Q: The target is a type II toxin-antitoxin system PemK/MazF family toxin from Lactococcus.

Target sequence: MEEFDIIVAKVPFENSEDYKWRPVFILSVNSRAVKFLRITTKFATKSEYMQSKYFEIIDYIEAGLNRQSWIDTFRAYPLDDENFKIHVLGKLTERDFERFITFLSDTDFLLK

Starting minibinder: NQKPYGFGERQWREIKRLLNQMVAVHGLVEAADAAGDRREAARLKRRLRRLQARFKAVAHRPN

Folding the sequences together gives this model.
Amino acid sequence: MEEFDIIVAKVPFENSEDYKWRPVFILSVNSRAVKFLRITTKFATKSEYMQSKYFEIIDYIEAGLNRQSWIDTFRAYPLDDENFKIHVLGKLTERDFERFITFLSDTDFLLK
Amino acid sequence: NQKPYGFGERQWREIKRLLNQMVAVHGLVEAADAAGDRREAARLKRRLRRLQARFKAVAHRPN
Repeated sequence: MEEFDIIVAKVPFENSEDYKWRPVFILSVNSRAVKFLRITTKFATKSEYMQSKYFEIIDYIEAGLNRQSWIDTFRAYPLDDENFKIHVLGKLTERDFERFITFLSDTDFLLK
Repeated sequence: NQKPYGFGERQWREIKRLLNQMVAVHGLVEAADAAGDRREAARLKRRLRRLQARFKAVAHRPN
């Protein structure tokens, strides 16, 4: 598992004590922590502000995803040690990855 | 660690470095906020803003 991989991990989902296998985007890997961003298929029902933090993955099939998907850049989450059942799906295509870096630079990433 | 097309090699190294620094400093902001240390949180937020500005500048730099 490397930085910028798209993986499937067992992560908690909203308003539930249950965990769900979901695709996530690995943002950083260091000796102390792994941080990830959520990947979602729920875009159209979000507020305009939330949508402004969602990065569309254009080449989602090539990235290993089976549906139109967005990277939710609203918040980075730690990947717990108990989530060691990791399966790598793929990576963003080069054009999507370039778009992603530009998107982060334009959206005040992590400043709120 | 494949460099995306459209970024220079040195530029890409700096982008990765800055992104990792921003994530690390943001973790420190969260820790300072949780501890109620408003002065330290404010100091770290200023550092995070400076990192973000450099990240934007490097990401938009013409080749």

A: All structures and binding outcomes here are model predictions, so experiments might show something different.

Q: Would changing the binder's tyrosine 5 to phenylalanine give me a better binder?

A: No, an equivalent one is predicted, so the starting design stays. Tyr5, in the binder's opening loop, rests against target Glu94. Phenylalanine lacks the hydroxyl but still reaches that residue through a backbone hydrogen bond.

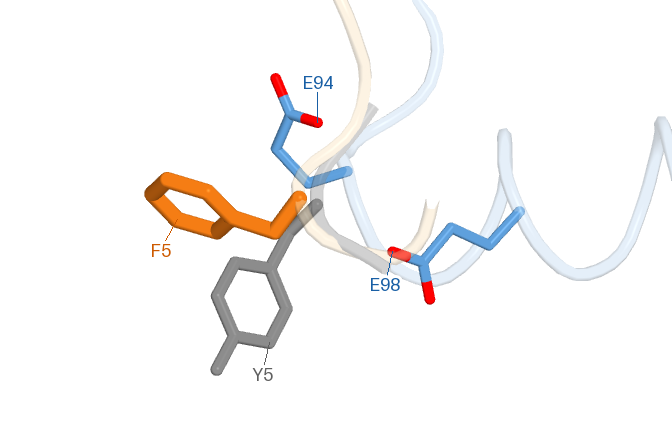
Tyrosine 5 to phenylalanine near target Glu94 and Glu98, with the old side chain gray, the new one orange and target residues blue. Dashes in these pictures mark polar contacts in a single prediction; the text follows the consensus of the predictions, so the two can differ.

Q: Is histidine 60 to serine harmful or helpful?

A: Neither, the predictions suggest, and it is not kept. His60, in the binder's second helix, only grazes target Thr102, Ser105 and Asp106. Serine makes no lasting contact, but there may be little to lose.

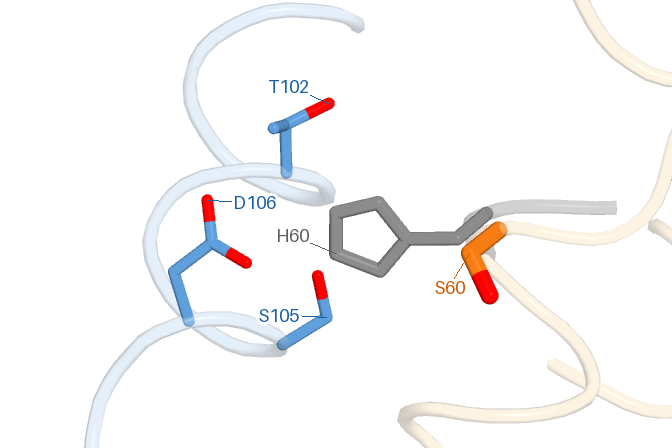
Histidine 60 to serine near target Thr102, Ser105 and Asp106.

Q: Suppose someone changes leucine 19 to phenylalanine. Would that be an upgrade?

A: No, a large predicted downgrade. Leu19, in the binder's first helix, nestles against target Phe4 and Phe109. The variant has no reliable modelled placement, perhaps because a rigid ring is too bulky there.

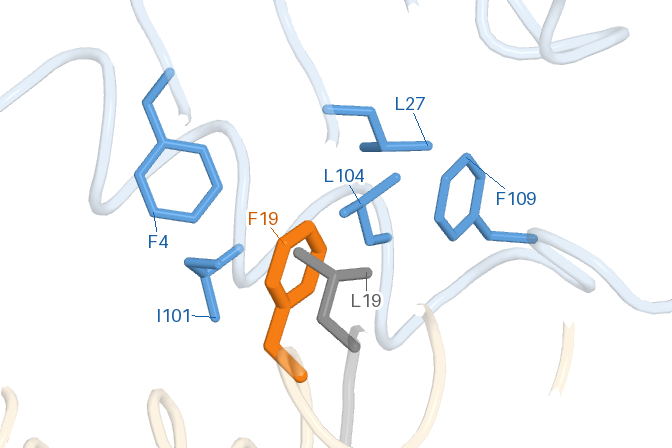
Leucine 19 to phenylalanine among target Phe4, Leu27, Ile101, Leu104 and Phe109.

Q: Would ordering lysine 3 to threonine with phenylalanine 55 to histidine give me a better binder?

A: No, a far worse one is predicted, with no dependable bound arrangement. In the binder, loop residue Lys3 merely brushes target Glu94, while second-helix Phe55 lies against target Ile101, Leu104 and Ser105. A polar ring may suit that largely oily patch poorly, though neither replacement is tested alone.

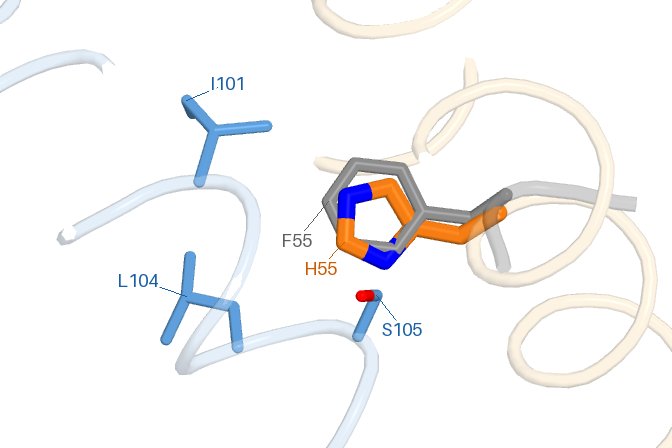
Phenylalanine 55 to histidine near target Ile101, Leu104 and Ser105.

Q: Is glutamine 52 to histidine harmful or helpful?

A: Helpful, by prediction, and this becomes the best design so far. In the binder's second helix, Gln52 leans on target Asp108 and Leu111. Histidine keeps the Leu111 contact and hydrogen-bonds to the backbone of target Thr107, which plausibly steadies that loop. Binder Met22 also reaches target Leu110, while binder Arg49 leaves Leu111.

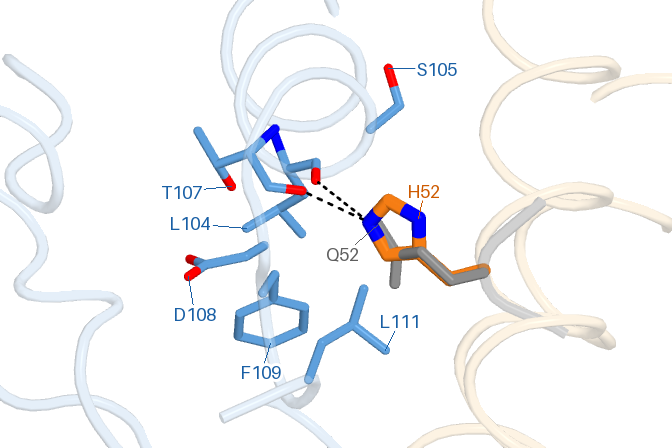
Glutamine 52 to histidine near target Thr107, Asp108 and Leu111.

Q: Suppose I add tyrosine 5 to asparagine and lysine 16 to leucine. Is that an upgrade?

A: Yes, a predicted upgrade, and both carry forward. Binder Asn5 hydrogen-bonds to target Glu94, where tyrosine simply rests. In the binder's first helix, Lys16 hardly reaches target Glu3, whereas leucine settles against the nonpolar ring of target Phe4, as does binder Asn1. Some contacts fade elsewhere, and either replacement could explain the gain.

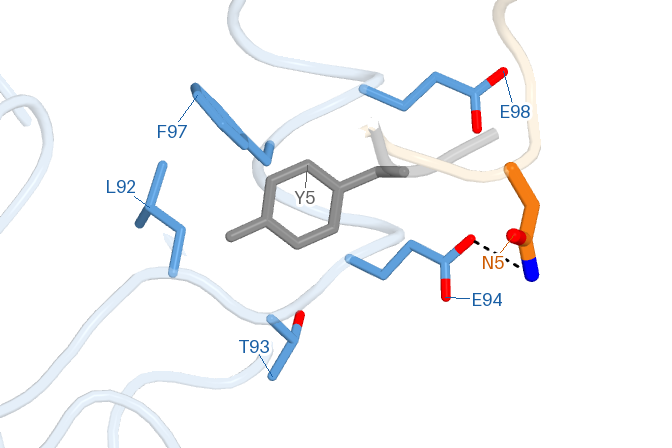
Tyrosine 5 to asparagine near target Glu94, Phe97 and Glu98.

Q: Would asparagine 1 to phenylalanine plus phenylalanine 7 to leucine give me a better binder than I have now?

A: No, a worse one is predicted. Both sit in the binder's loop. Asn1 touches target Glu3 and Phe4; its replacement spreads across target Phe4, Lys91 and Phe97, with a backbone hydrogen bond to Glu2. But binder Phe7 covers target Glu98 and Ile101, while leucine only skims Glu98, and binder Trp12 loses Ile101 too. Uncovering that hydrophobic residue may outweigh the gains.

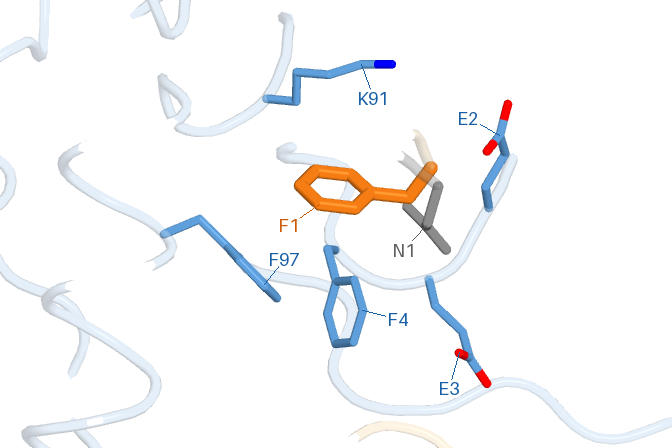
Asparagine 1 to phenylalanine near target Glu2, Glu3, Phe4, Lys91 and Phe97.

Q: Is glutamine 2 to alanine harmful or helpful?

A: Neither, as modelled, so glutamine stays. This binder loop residue only brushes target Phe97, and alanine holds no stable contact, suggesting that the side chain contributes little.

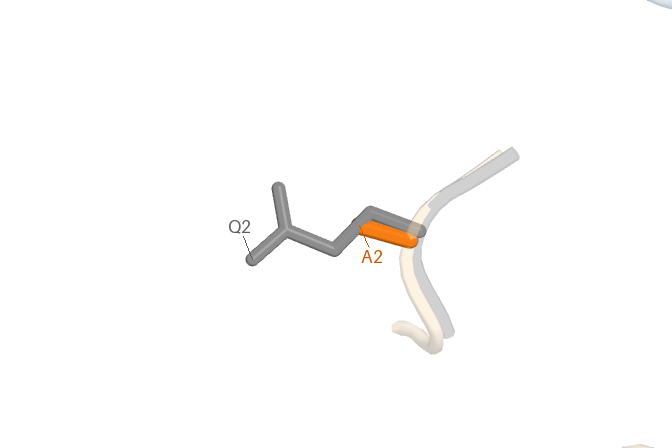
Glutamine 2 to alanine, with no target residue close enough to draw.

Q: Suppose someone changes glutamate 30 to aspartate and histidine 52 to tyrosine. Is that an upgrade?

A: No, a predicted downgrade. Glu30, in the binder's first helix, forms a salt bridge with target Lys35 that the shorter aspartate loses. Binder Tyr52 touches more than histidine does, adding hydrogen bonds to the backbone of target Ser105 and Asp108. The lost bridge may dominate, or the larger ring may fit less comfortably than its contacts imply.

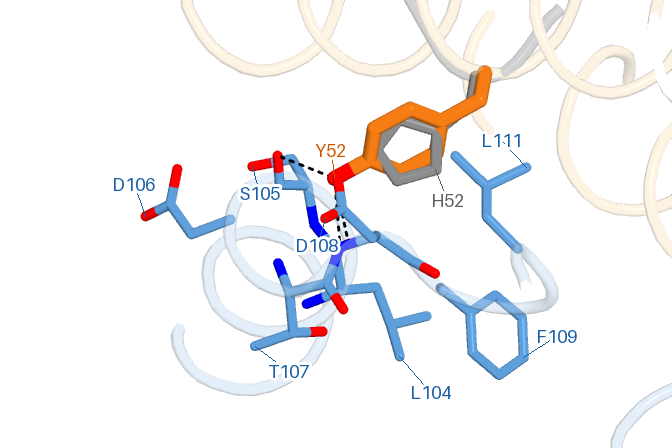
Histidine 52 to tyrosine near target Leu104, Ser105, Thr107, Asp108 and Leu111.

Q: Would ordering proline 4 to methionine with histidine 60 to asparagine improve my binder?

A: No, it is expected to be worse. Pro4, in the binder's loop, sits against target Phe97, while methionine only grazes target Glu94 and Glu98. Binder His60 now hydrogen-bonds to target Ser105 and Asp106, which asparagine scarcely reaches. Either loss could matter, as could giving up proline's rigidity.

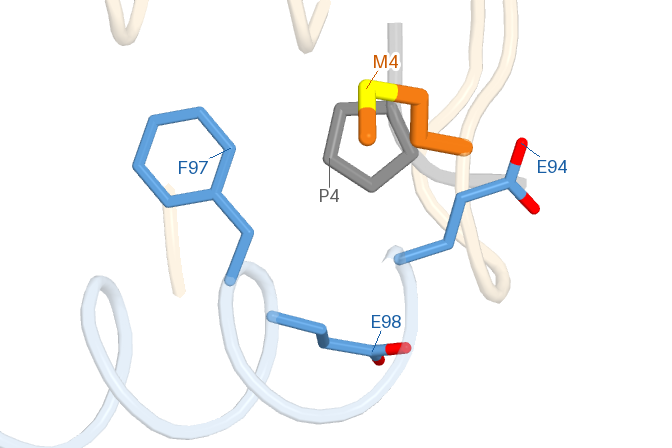
Proline 4 to methionine near target Glu94, Phe97 and Glu98.

Q: Is tryptophan 12 to serine with histidine 52 to isoleucine harmful or helpful?

A: Very harmful, the predictions say. Trp12, in the binder's first helix, covers target Phe97 and Ile101, and little serine holds neither. Binder Ile52 retains target Leu111, but its side chain cannot hydrogen-bond to the target backbone. The binder's loop also loses contacts, so the blame may be shared.

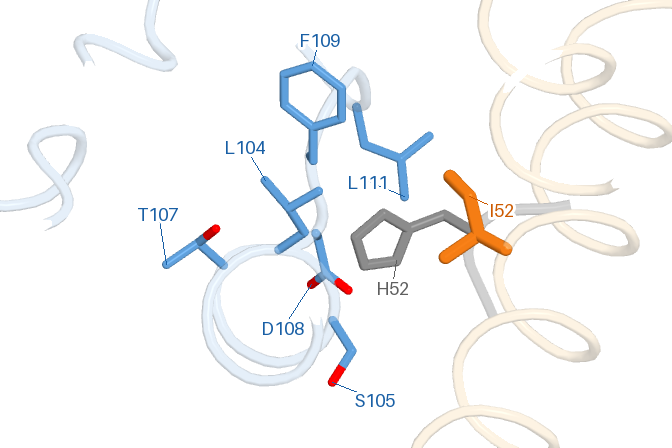
Histidine 52 to isoleucine near target Leu104, Thr107 and Leu111.

Q: Suppose I switch asparagine 5 to phenylalanine. Would that be an upgrade?

A: No, more of a wash in the predictions, so asparagine stays. Phenylalanine loses the hydrogen bond to target Glu94 and makes no persistent contact. That bond therefore seems dispensable, hinting that binder Leu16 matters more in the earlier paired gain.

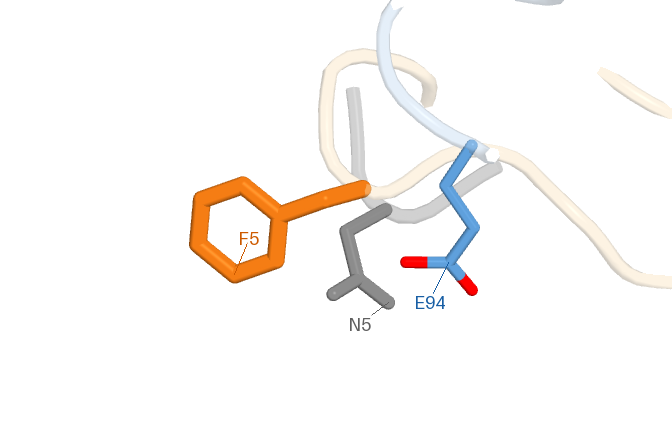
Asparagine 5 to phenylalanine near target Glu94.

Q: Would glutamate 30 to leucine plus phenylalanine 55 to isoleucine give me a better binder?

A: No, a much worse one is predicted. Uncharged binder Leu30 gives up the salt bridge to target Lys35. Binder Phe55 rests on target Leu104 and Ser105, whereas isoleucine just skims Ser105. The whole binder shifts, possibly because both helices lose an anchor.

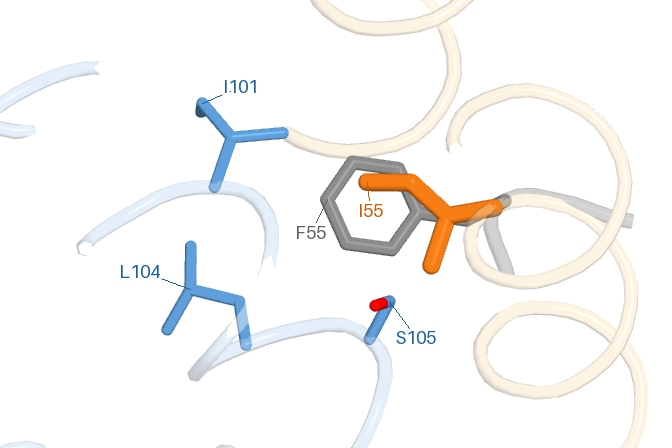
Phenylalanine 55 to isoleucine near target Ile101, Leu104 and Ser105.

Q: Is asparagine 20 to tryptophan with valine 23 to phenylalanine harmful or helpful?

A: Neither, as computed, and neither is kept. Both lie in the binder's first helix. Asn20 brushes target Glu3 and Ser28, while tryptophan hydrogen-bonds to Glu3. Binder Phe23 keeps valine's contact with target Leu27 and trades target Lys35 for Ser28, Phe109 and Leu110. However, binder Leu19 loses target Phe4 and Leu27, so the added bulk may merely redistribute the packing.

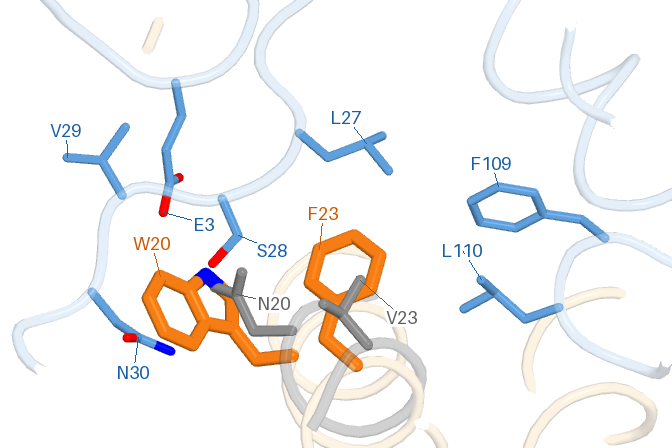
Valine 23 to phenylalanine and asparagine 20 to tryptophan near target Glu3, Leu27, Phe109 and Leu110.

Q: Suppose someone changes isoleucine 15 to glutamate and leucine 48 to phenylalanine. Is that an upgrade?

A: No, a severe predicted downgrade, with no trustworthy placement. The binder's first-helix Ile15 meets target Ile101, and its second-helix Leu48 meets target Leu110 and Leu111. Burying a charge at one site or crowding the other could be responsible.

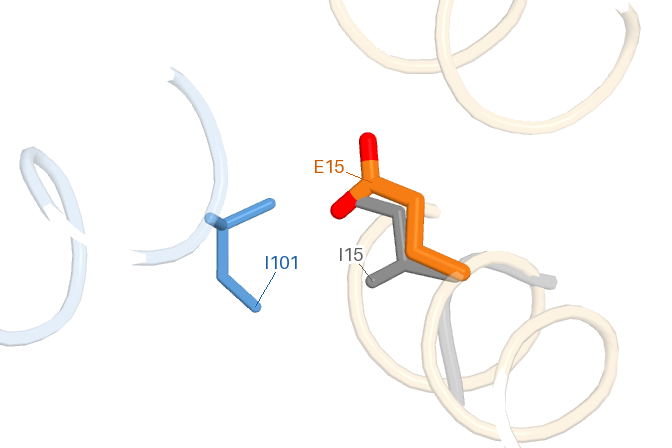
Isoleucine 15 to glutamate near target Ile101, with the variant laid onto the earlier design's pose.

Q: Would ordering asparagine 20 to arginine with alanine 59 to valine give me a better binder?

A: Yes, a better one is predicted, and both are kept. Binder Arg20 turns a glancing contact with target Glu3 into a salt bridge. In the binder's second helix, Val59 fits against target Ile101 and Ser105, which alanine hardly reaches. Binder Gly6 also gains a backbone hydrogen bond to target Glu98. Charge pairing and fuller packing may both contribute.

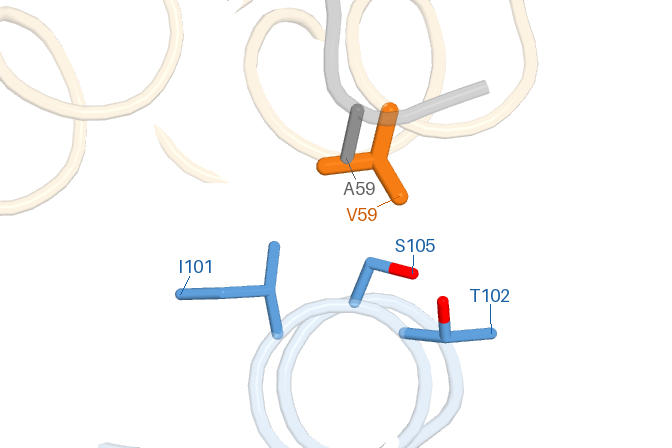
Alanine 59 to valine near target Ile101, Thr102 and Ser105.

Q: Which design is best overall?

A: The one combining tyrosine 5 to asparagine, lysine 16 to leucine, asparagine 20 to arginine, glutamine 52 to histidine and alanine 59 to valine. It is predicted to bind far better than the start, with a confidently modelled interface.

Its sequence: NQKPNGFGERQWREILRLLRQMVAVHGLVEAADAAGDRREAARLKRRLRRLHARFKAVVHRPN

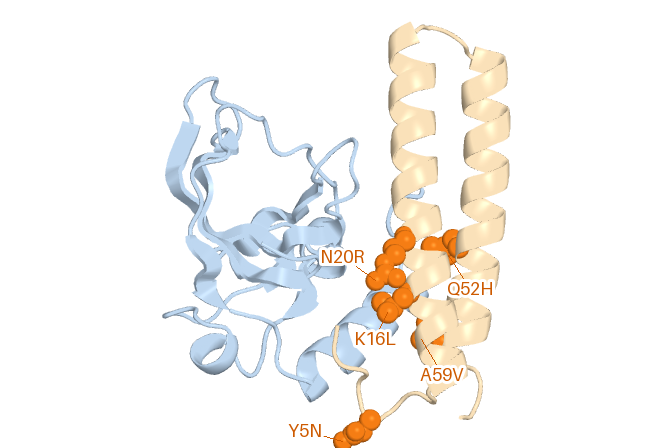
The final complex, with the target pale blue, the binder pale orange and side chains that differ from the start as orange spheres.

Q: What does this target want from a binder?

A: The predictions favor hydrophobic cover over the target helix bearing Phe97, Ile101 and Leu104, supplied by binder Pro4, Phe7, Trp12, Ile15, Phe55 and Val59. They also favor leucines at binder positions 16 and 19 against target Phe4, and at 48 against target Leu110 and Leu111.

Around that core, they favor matched polar partners: binder His52 for the backbone of target Thr107, positive Arg20 for target Glu3, and negative Glu30 for target Lys35. Binder positions 2 and 5 appear tolerant.

They argue against phenylalanine at binder position 19. Less certainly, since the evidence comes from paired replacements, they discourage shrinking the core aromatics, putting charge at 15, enlarging 48 or shortening the acid at 30. Extra contacts alone do not ensure better predicted binding, especially when existing ones are lost.